# Variants of a minibinder against a clostridial GreA/GreB C-terminal domain protein

The starting design is a helical minibinder of 67 residues, set against a transcription elongation factor GreA/GreB C-terminal domain-containing protein from Clostridia. All structures and outcomes described here are computed predictions, and none has been measured.

Target sequence, possibly one domain of the protein: MSRAAVSKRIYEMLIKHLTSIKEEKLNVIEKYYPVWTNERSDFQELMDSYIKSIENTIYNEIEVDDNASDACPFVIIGSQVMLKDSYTNKSEEVKIVSPFTEEMSFNVDSASYLSPMGRAFLLKKIEDDIKVETPMGIFQYIIESIEIPPDMF

Starting binder sequence: SEFERYKEILIKFYKSTFSNVSEGIEWLEKVAEQNKDNEALYSAAKGLLEILRKEKAKEEEEEEEEQ

Modelled complex:
């Protein structure tokens, strides 16, 4: 299997991100899920799966190449994602955010990583078809670009 | 229409914000209560609330069958 090339900057960001997300998982369980519930189990499964995927990527799937671009090849928590609605062909932009550190608002430029949209986008790559199912409808998107905010480096 | 535009806005917010149907129900109940004098927004919230309440009832029925 060939390994994807990423810059040293992206590699170091992923290491930092992994540490940060492991800390968030522990803090969220302690503060918001102190006892077992179905919601706690769902959160743990989501975060454990995400963390395992990031670890696998860092240790098994990428190589550091100083000539590689500074682009992260998949969506992570904190990514700014340019997407196209497959039905309307309109372009939208969304940032994947933590619902525990961001105030809830009518701002549609963000998606909680616990929401149907946020869950569907995590770890997806450019050109992936993304299906978001809700009781209110099914939405389908294609990822056009992924940008990592400067403050994550 | 104003009704359809509000409906689109509410759906966009729901799919990006809430982790479960119950949170969406609570939110839409507040939207409806706080906007009774805005007919289009009130009607959009109530229509979407009905959809979520039906989904919640279906979830509860499925949980009872799995006991």
């Amino acid at each position: 299997m060939s390994r994807a090339a990423v810059s040293k900057r992206i590699y170091e960001m992923l290491i930092k991100h992994l540490t940060s997300i492991k800390e968030e998982k522990l803090n969220v369980i302690e503060k918001y899920y102190p006892v077992w519930t179905n919601e706690r189990s769902d959160f743990q499964e989501l975060m454990d799966s995400y963390i395992k995927s990031i670890e696998n990527t860092i240790y098994n799937e990428i190589e550091v190449d100083d000539n590689a671009s500074d682009a992260c090849p998949f969506v992570i928590i904190g990514s700014q994602v340019m997407l196209k609605d497959s039905y309307t062909n309109k372009s939208e932009e969304v940032k994947i955010v933590s619902p525990f550190t961001e105030e809830m608002s009518f701002n549609v430029d963000s998606a909680s990583y616990l929401s149907p949209m946020g869950r569907a986008f995590l770890l997806k790559k450019i050109e992936d078809d993304i299906k978001v199912e809700t009781p209110m409808g099914i939405f389908q998107y294609i990822i056009e670009s992924i940008e990592i905010p400067p403050d994550m480096f | 229409s104003e009704f359809e535009r509000y409906k689109e806005i509410l759906i966009k917010f729901y799919k990006s914000t809430f982790s479960n149907v119950s949170e969406g129900i609570e939110w839409l109940e507040k939207v409806a209560e706080q906007n009774k004098d805005n007919e289009a927004l009130y009607s959009a919230a109530k229509g979407l609330l009905e959809i979520l309440r039906k989904e919640k009832a279906k979830e509860e029925e499925e949980e009872e069958e799995e006991q």

The end of binder helix 1 lies against the target's Ala111–Met117 segment, where the main chain of binder Lys15 and Ser16 hydrogen-bonds to Ser112, Ser115 and Met117. Nearby, binder Phe13 rests on target Phe106 and binder Ser19 on target Leu114. The target's Pro135–Met136 loop is enclosed by Ile11 and Tyr14 from helix 1 and by Leu48, Ile51, Leu52 and Glu55 from helix 3.

Each variant is built on and compared with the incumbent, the best design up to that point. Mutations always refer to the binder.

## 1. L28I

The L28I variant is predicted to bind far less strongly. Leu28, in binder helix 2, only grazes target Met136, yet isoleucine leaves the complex without a reliable pose. So slight a contact hardly explains this; branching at the β-carbon may disturb packing within the binder. The starting design remains the incumbent.

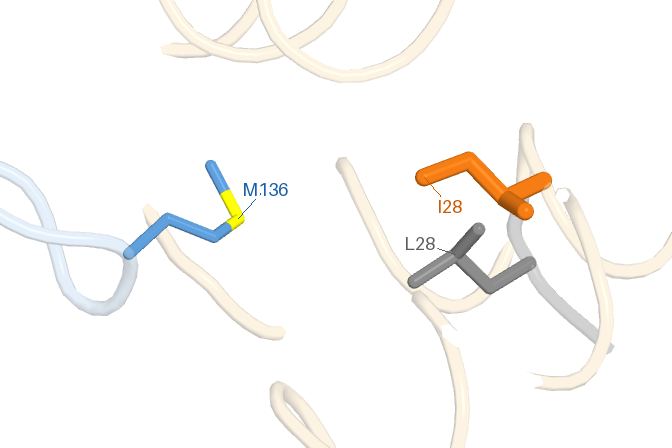
L28I beside target Met136, with the old side chain in gray, the new one in orange and target residues in blue. The close-ups each come from a single predicted structure, whose polar contacts are dashed; the text goes by what most predictions agree on, which may be fewer bonds.

## 2. L48I

For L48I, the predicted call is no real difference. Isoleucine at this helix 3 position lies against target Met136 as leucine does, and binder Ile51 now meets the methionine too. Either isomer appears to supply suitable nonpolar surface. The mutation is not retained.

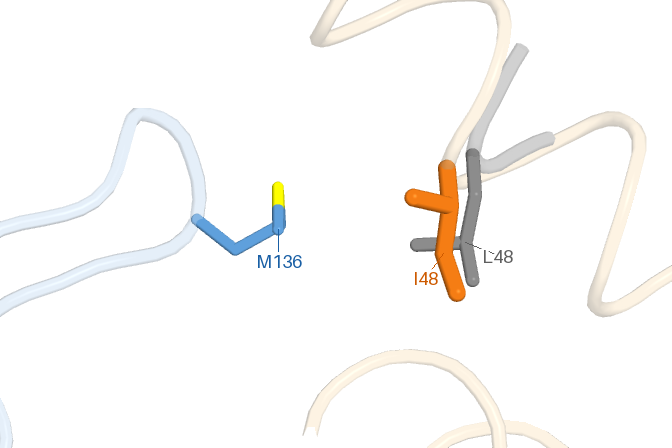
L48I with target Met136.

## 3. L52F

If L52F is made, the binder is expected to bind less well. Leu52, in helix 3, contacts both Pro135 and Met136 of the target, whereas phenylalanine keeps only the proline. Binder Tyr14 also loses Met136, although Ile51 gains it and Lys15 gains target Val132 and further packing on Tyr141. The rigid ring may fit the loop less closely than leucine, which stays.

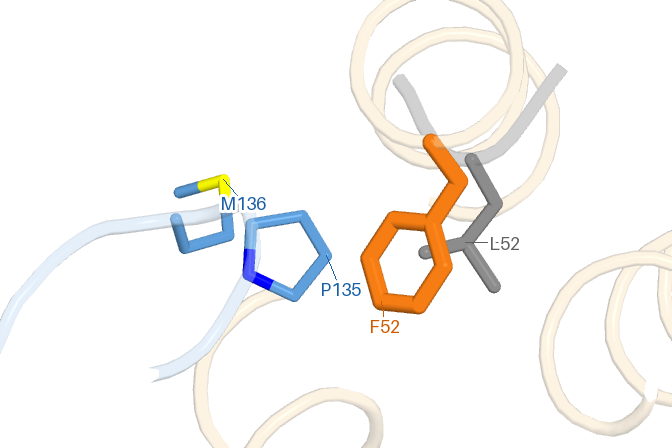
L52F with target Pro135 and Met136.

## 4. T17A

The T17A variant is predicted to leave the binder about as able to bind. Thr17, at the end of helix 1, only brushes target Ser112 and Ser115; alanine does likewise and lightly touches Met104. The threonine side chain seems to contribute little, and the incumbent stands.

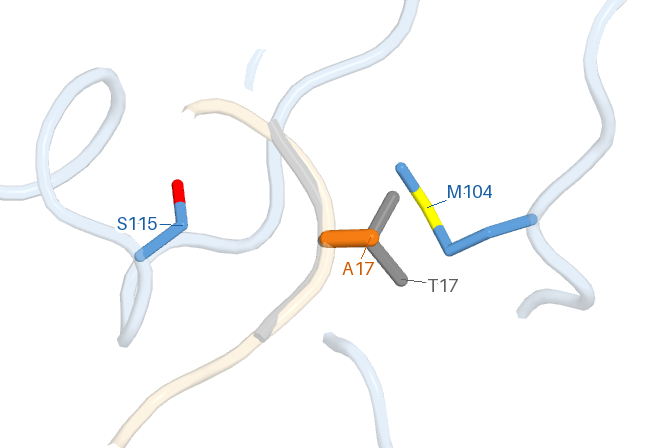
T17A with target Met104 and Ser115.

## 5. L52K

With L52K in place, the model suggests much weaker binding. The leucine's contacts with target Pro135 and Met136 give way to a complex with no dependable pose. A charge is probably costly against these nonpolar residues. Together with L52F, this suggests that both shape and hydrophobicity matter here, and Leu52 is kept.

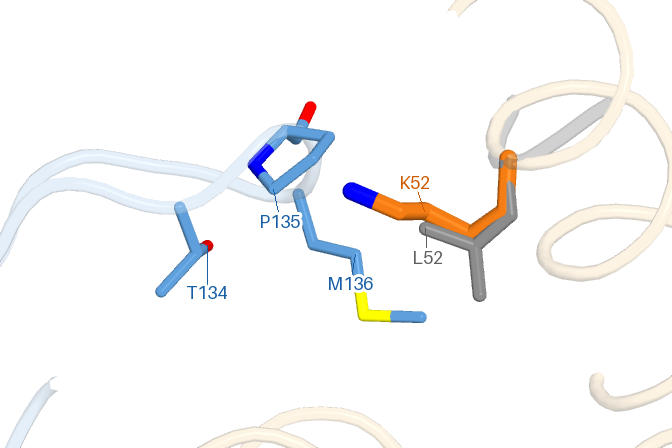
L52K laid onto the earlier design's pose, with target Thr134, Pro135 and Met136.

## 6. I11L/L48V/E55K

Against the incumbent, I11L/L48V/E55K is predicted to be far weaker. All three original residues border the same target loop: Ile11 meets Met136 and Phe139, Leu48 meets Met136, and Glu55 meets Pro135. The variant reshapes the first, shortens the second and reverses the charge of the third, and cannot be placed with confidence. Their effects cannot be separated, and none is carried forward.

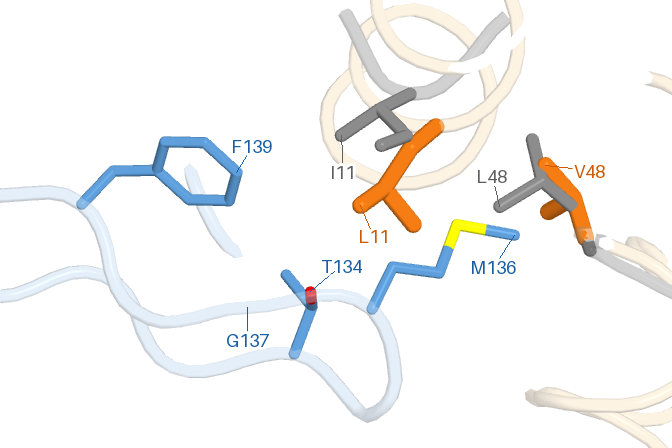
I11L and L48V laid onto the earlier design's pose, with target Thr134, Met136, Gly137 and Phe139.

## 7. F18Q

The F18Q variant is predicted to bind more strongly. In the loop after helix 1, phenylalanine and glutamine both merely skim target Leu114, Ser115 and Pro116, so the contacts do not account for the gain. A polar amide may suit this position better than a ring with little to rest on. The variant becomes the incumbent.

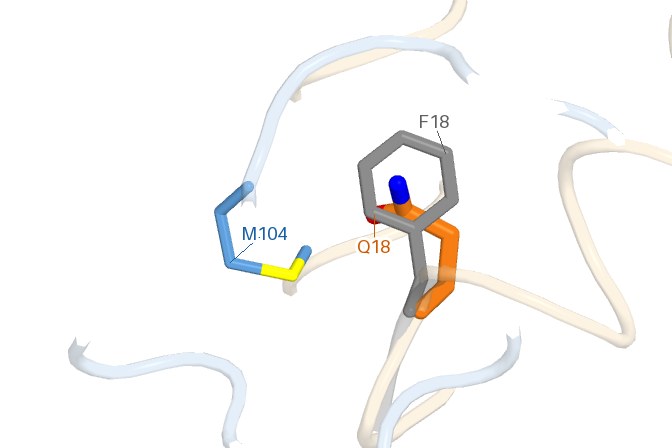
F18Q with target Met104.

## 8. E55V

The computed call on E55V is weaker binding. Glu55, in helix 3, lies against target Pro135, but valine scarcely reaches it, and binder Ile51 loses its contact with the proline as well. Glutamate's methylene groups may provide reach that the shorter, branched valine lacks, despite its greater hydrophobicity. Glu55 stays.

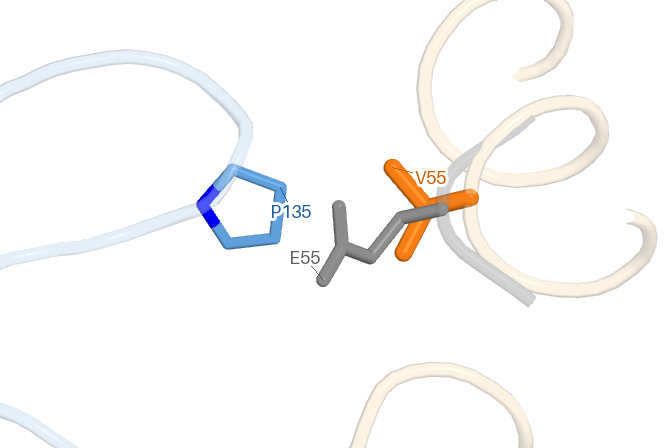
E55V with target Pro135.

## 9. S16R

If S16R is made, the binder is predicted to bind better. Ser16, in helix 1, contacts target Ala111 and hydrogen-bonds through its main chain to Ser112 and Ser115. Arginine preserves all of this, adds a salt bridge to Glu92 and hydrogen bonds to the backbone of Glu93 and Val108, and lies along Val94, Ser110 and Met117. Binder Lys15 gives up its packing on Met117.

The site appears to suit a long side chain that crosses nonpolar surface and ends in a positive, hydrogen-bonding group. Arg16 joins Gln18 in the new incumbent.

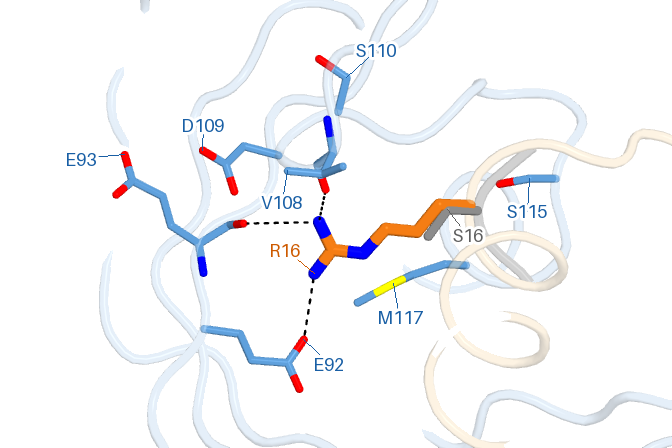
S16R with target Glu92, Glu93, Val108, Ser110, Ser115 and Met117.

## 10. R16L

The R16L variant is expected to leave the binder far less able to bind. Leucine contacts target Val108, Ala111 and Met117 and keeps the main-chain bond to Ser112, but forfeits the Glu92 salt bridge and the hydrogen bonds to Glu93, Val108 and Ser115. Binder Lys12 pairs with Glu92 instead, and Lys15 regains Met117. Nonpolar bulk apparently cannot replace arginine's polar network, so Arg16 remains.

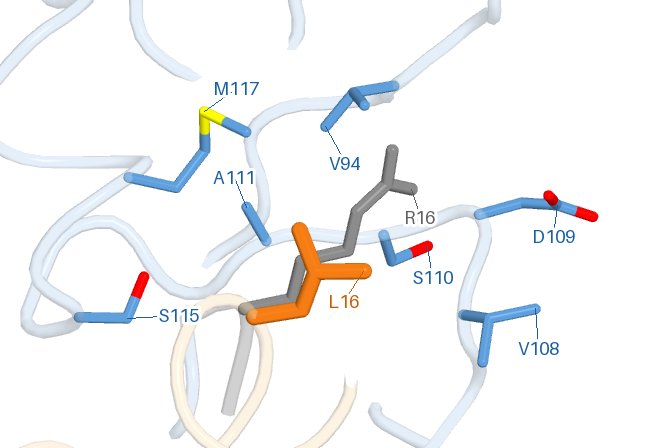
R16L with target Val94, Val108, Ser110, Ala111, Ser115 and Met117.

## 11. Y14A/K15L/L48F

With Y14A/K15L/L48F in place, the binder plausibly binds worse, according to the prediction. Tyr14 in the incumbent spans target Thr134, Pro135 and Met136, while alanine reaches only Met136. Leu15 keeps the main-chain bonds and the contact with target Phe139 but cannot hydrogen-bond to Tyr141, and Phe48 still meets Met136.

Elsewhere, binder Ile11 loses Met136, Arg16 loses its bond to Glu93, and Lys12 pairs with Glu92. Thinner coverage of the target loop is a possible cause, but no mutation is isolated. The incumbent is unchanged.

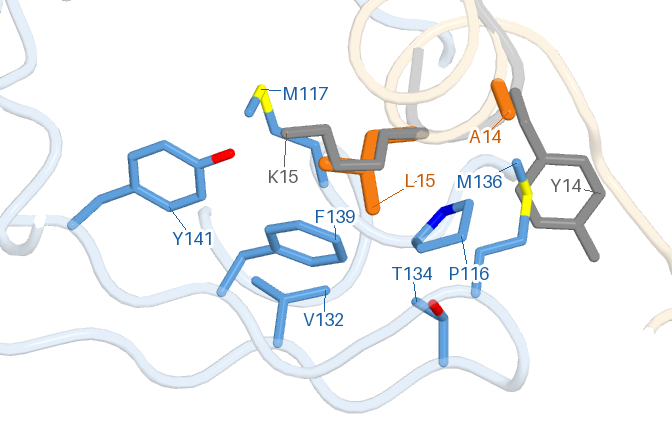
K15L and Y14A with target Pro116, Thr134, Met136, Phe139 and Tyr141.

## 12. Y14F

Relative to the incumbent, Y14F is modelled as weaker. Phenylalanine covers target Thr134, Pro135 and Met136 just as tyrosine does, so the contacts leave the result unexplained. The hydroxyl is the only chemical difference and may help through solvation or interactions within the binder. Tyr14 is retained.

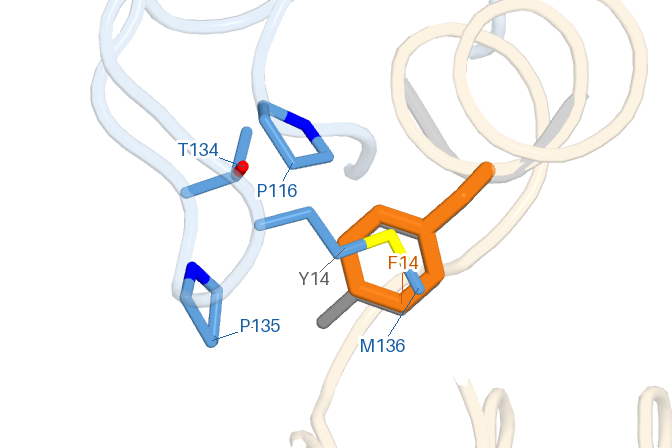
Y14F with target Pro116, Thr134, Pro135 and Met136.

## 13. K15P

The K15P variant is expected to bind much less strongly. Proline maintains the main-chain bonds to target Ser115 and Met117 and the contact with Phe139, but lacks lysine's hydrogen bond to Tyr141. The pose shifts, and binder Arg16 loses Glu93, Val94 and Ser110 while Lys12 pairs with Glu92. Proline has no amide hydrogen and restricts the backbone, so it may distort helix 1 where it docks. It is not adopted.

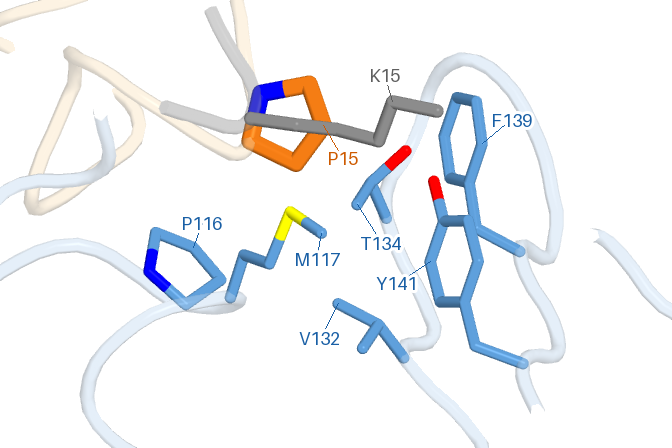
K15P with target Pro116, Met117, Phe139 and Tyr141.

## 14. E63D

For E63D, the prediction calls no appreciable difference. Glu63, late in helix 3, makes only a glancing contact with target Asn38, as does the shorter aspartate. The charge is conserved and the position seems peripheral. The incumbent stands.

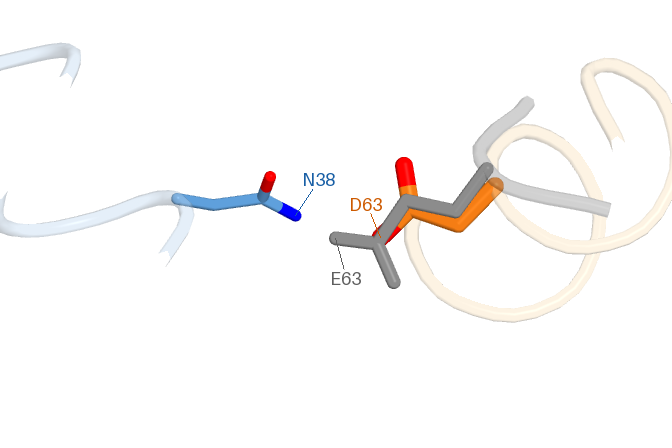
E63D with target Asn38.

## 15. I11T/K15A/T17K

If I11T/K15A/T17K is made, the binder is expected to bind better. Thr11 keeps isoleucine's contacts with target Met136 and Phe139. Ala15 retains the main-chain bonds and the Phe139 contact, while giving up the bond to Tyr141. Thr17 in the incumbent rests on target Met104; lysine does so too and adds hydrogen bonds to Ser110 and the backbone of Ser105, Asn107 and Ser110.

Binder Lys12 gains a salt bridge to Glu92 and contacts with Val108 and Phe139. Arg16 loses Glu93, Val94 and Ser110, but in this design hydrogen-bonds to Tyr141.

Lysine's amino group is well suited to a cluster of backbone carbonyls, which offers one explanation, although the three mutations cannot be credited separately. The Lys12 salt bridge also occurs in variants predicted to be weaker, so it does not ensure a gain. All three mutations enter the incumbent.

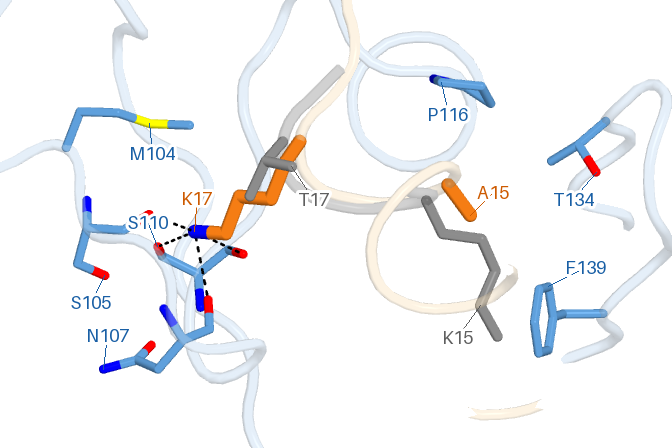
K15A and T17K with target Met104, Ser105, Asn107, Ser110 and Phe139.

## 16. F13M

The F13M variant is modelled as leaving the binder about equally able to bind. Phe13, in helix 1, rests on target Phe106, whereas methionine only brushes Phe106 and Val108. Binder Lys17 also loses its contact with Met104. The aromatic pairing therefore seems dispensable, but without a gain Phe13 stays.

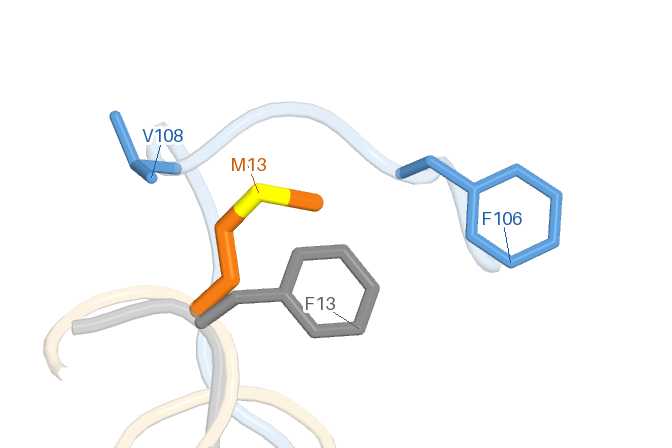
F13M with target Phe106 and Val108.

## 17. R16H

With R16H in place, the prediction points to far poorer binding. Arg16 pairs with target Glu92 and hydrogen-bonds to Val108 and Tyr141, besides its main-chain bonds; with histidine, no trustworthy pose emerges. Histidine is shorter and mostly neutral. Like leucine, it may bring bulk to the site without the reach and charge to engage Glu92. Arg16 is kept.

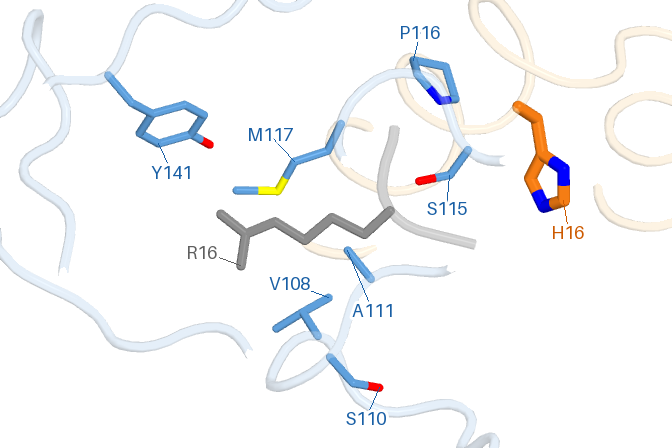
R16H laid onto the earlier design's pose, with target Val108, Ala111, Ser115, Met117 and Tyr141.

## 18. F13K/I51R/E55M

Compared with the incumbent, F13K/I51R/E55M is computed to be weaker. Lys13 abandons target Phe106 and only grazes Val108. Arg51 keeps isoleucine's contact with Met136 but loses Pro135, while Met55 meets Pro135 as glutamate does. Since F13M loosens the Phe106 contact at little predicted cost, a charge beside the nonpolar loop is a reasonable suspect, though it is not tested alone. None of the mutations is retained.

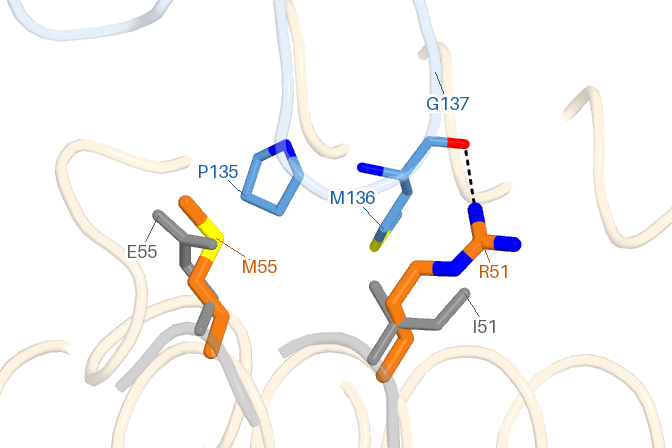
I51R and E55M with target Pro135, Met136 and Gly137.

## 19. F13Y

The F13Y variant is predicted to bind about as strongly. Tyrosine rests on target Phe106 as phenylalanine does, and its hydroxyl makes no new bond to the target. This agrees with the tolerance seen for methionine, and the incumbent is unchanged.

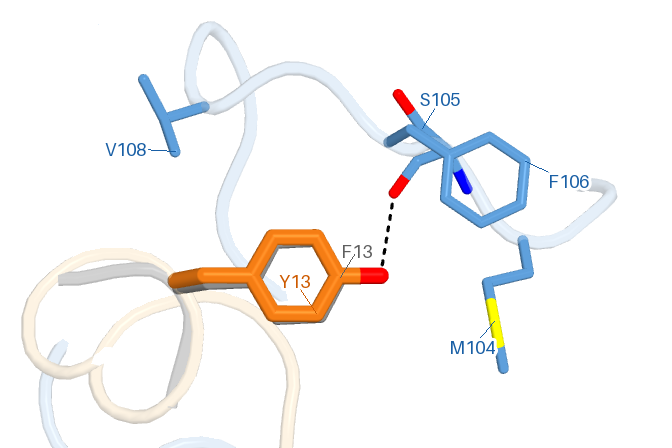
F13Y with target Met104, Ser105, Phe106 and Val108.

## Final design

The best design is variant 15, which carries I11T/K15A/S16R/T17K/F18Q. It is predicted to bind far better than the starting design, and its interface is modelled with confidence.

Final binder sequence: SEFERYKEILTKFYARKQSNVSEGIEWLEKVAEQNKDNEALYSAAKGLLEILRKEKAKEEEEEEEEQ

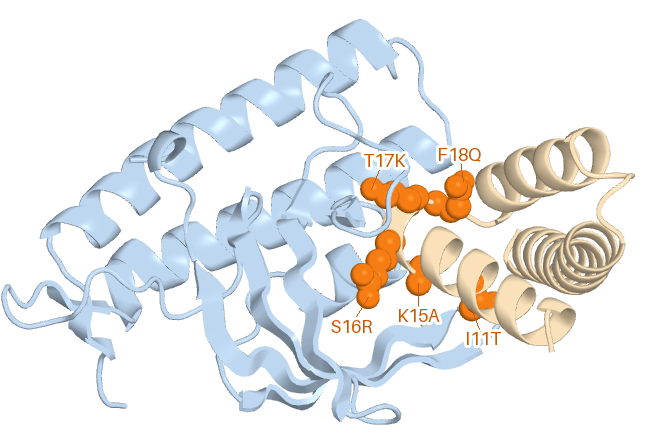
The whole final complex, with the target in pale blue, the binder in pale orange and side chains that differ from the start as orange spheres.

## What the predictions favor

The predictions favor a binder whose main chain at positions 15 and 16 hydrogen-bonds to target Ser112, Ser115 and Met117, with long basic side chains extending from this anchor. The clearest preference is for Arg16, which reaches target Glu92; leucine and histidine are strongly disfavored there. Lys17, directed at the target's Ser105–Ser110 backbone, is supported only in combination with Thr11 and Ala15. Position 15 can be small but should not be proline, and glutamine is preferred to phenylalanine at 18.

Around target Pro135 and Met136, the models favor a close, largely nonpolar fit from binder Tyr14, leucine or isoleucine at 48, Ile51 and Leu52, with Glu55 long enough to reach the proline. Changes to avoid include lysine or phenylalanine at 52, valine at 55, removal of the Tyr14 hydroxyl, and isoleucine at 28, despite that position's marginal contact with the target. Position 13 accepts phenylalanine, tyrosine or methionine, and position 63 either acidic residue, with little predicted effect.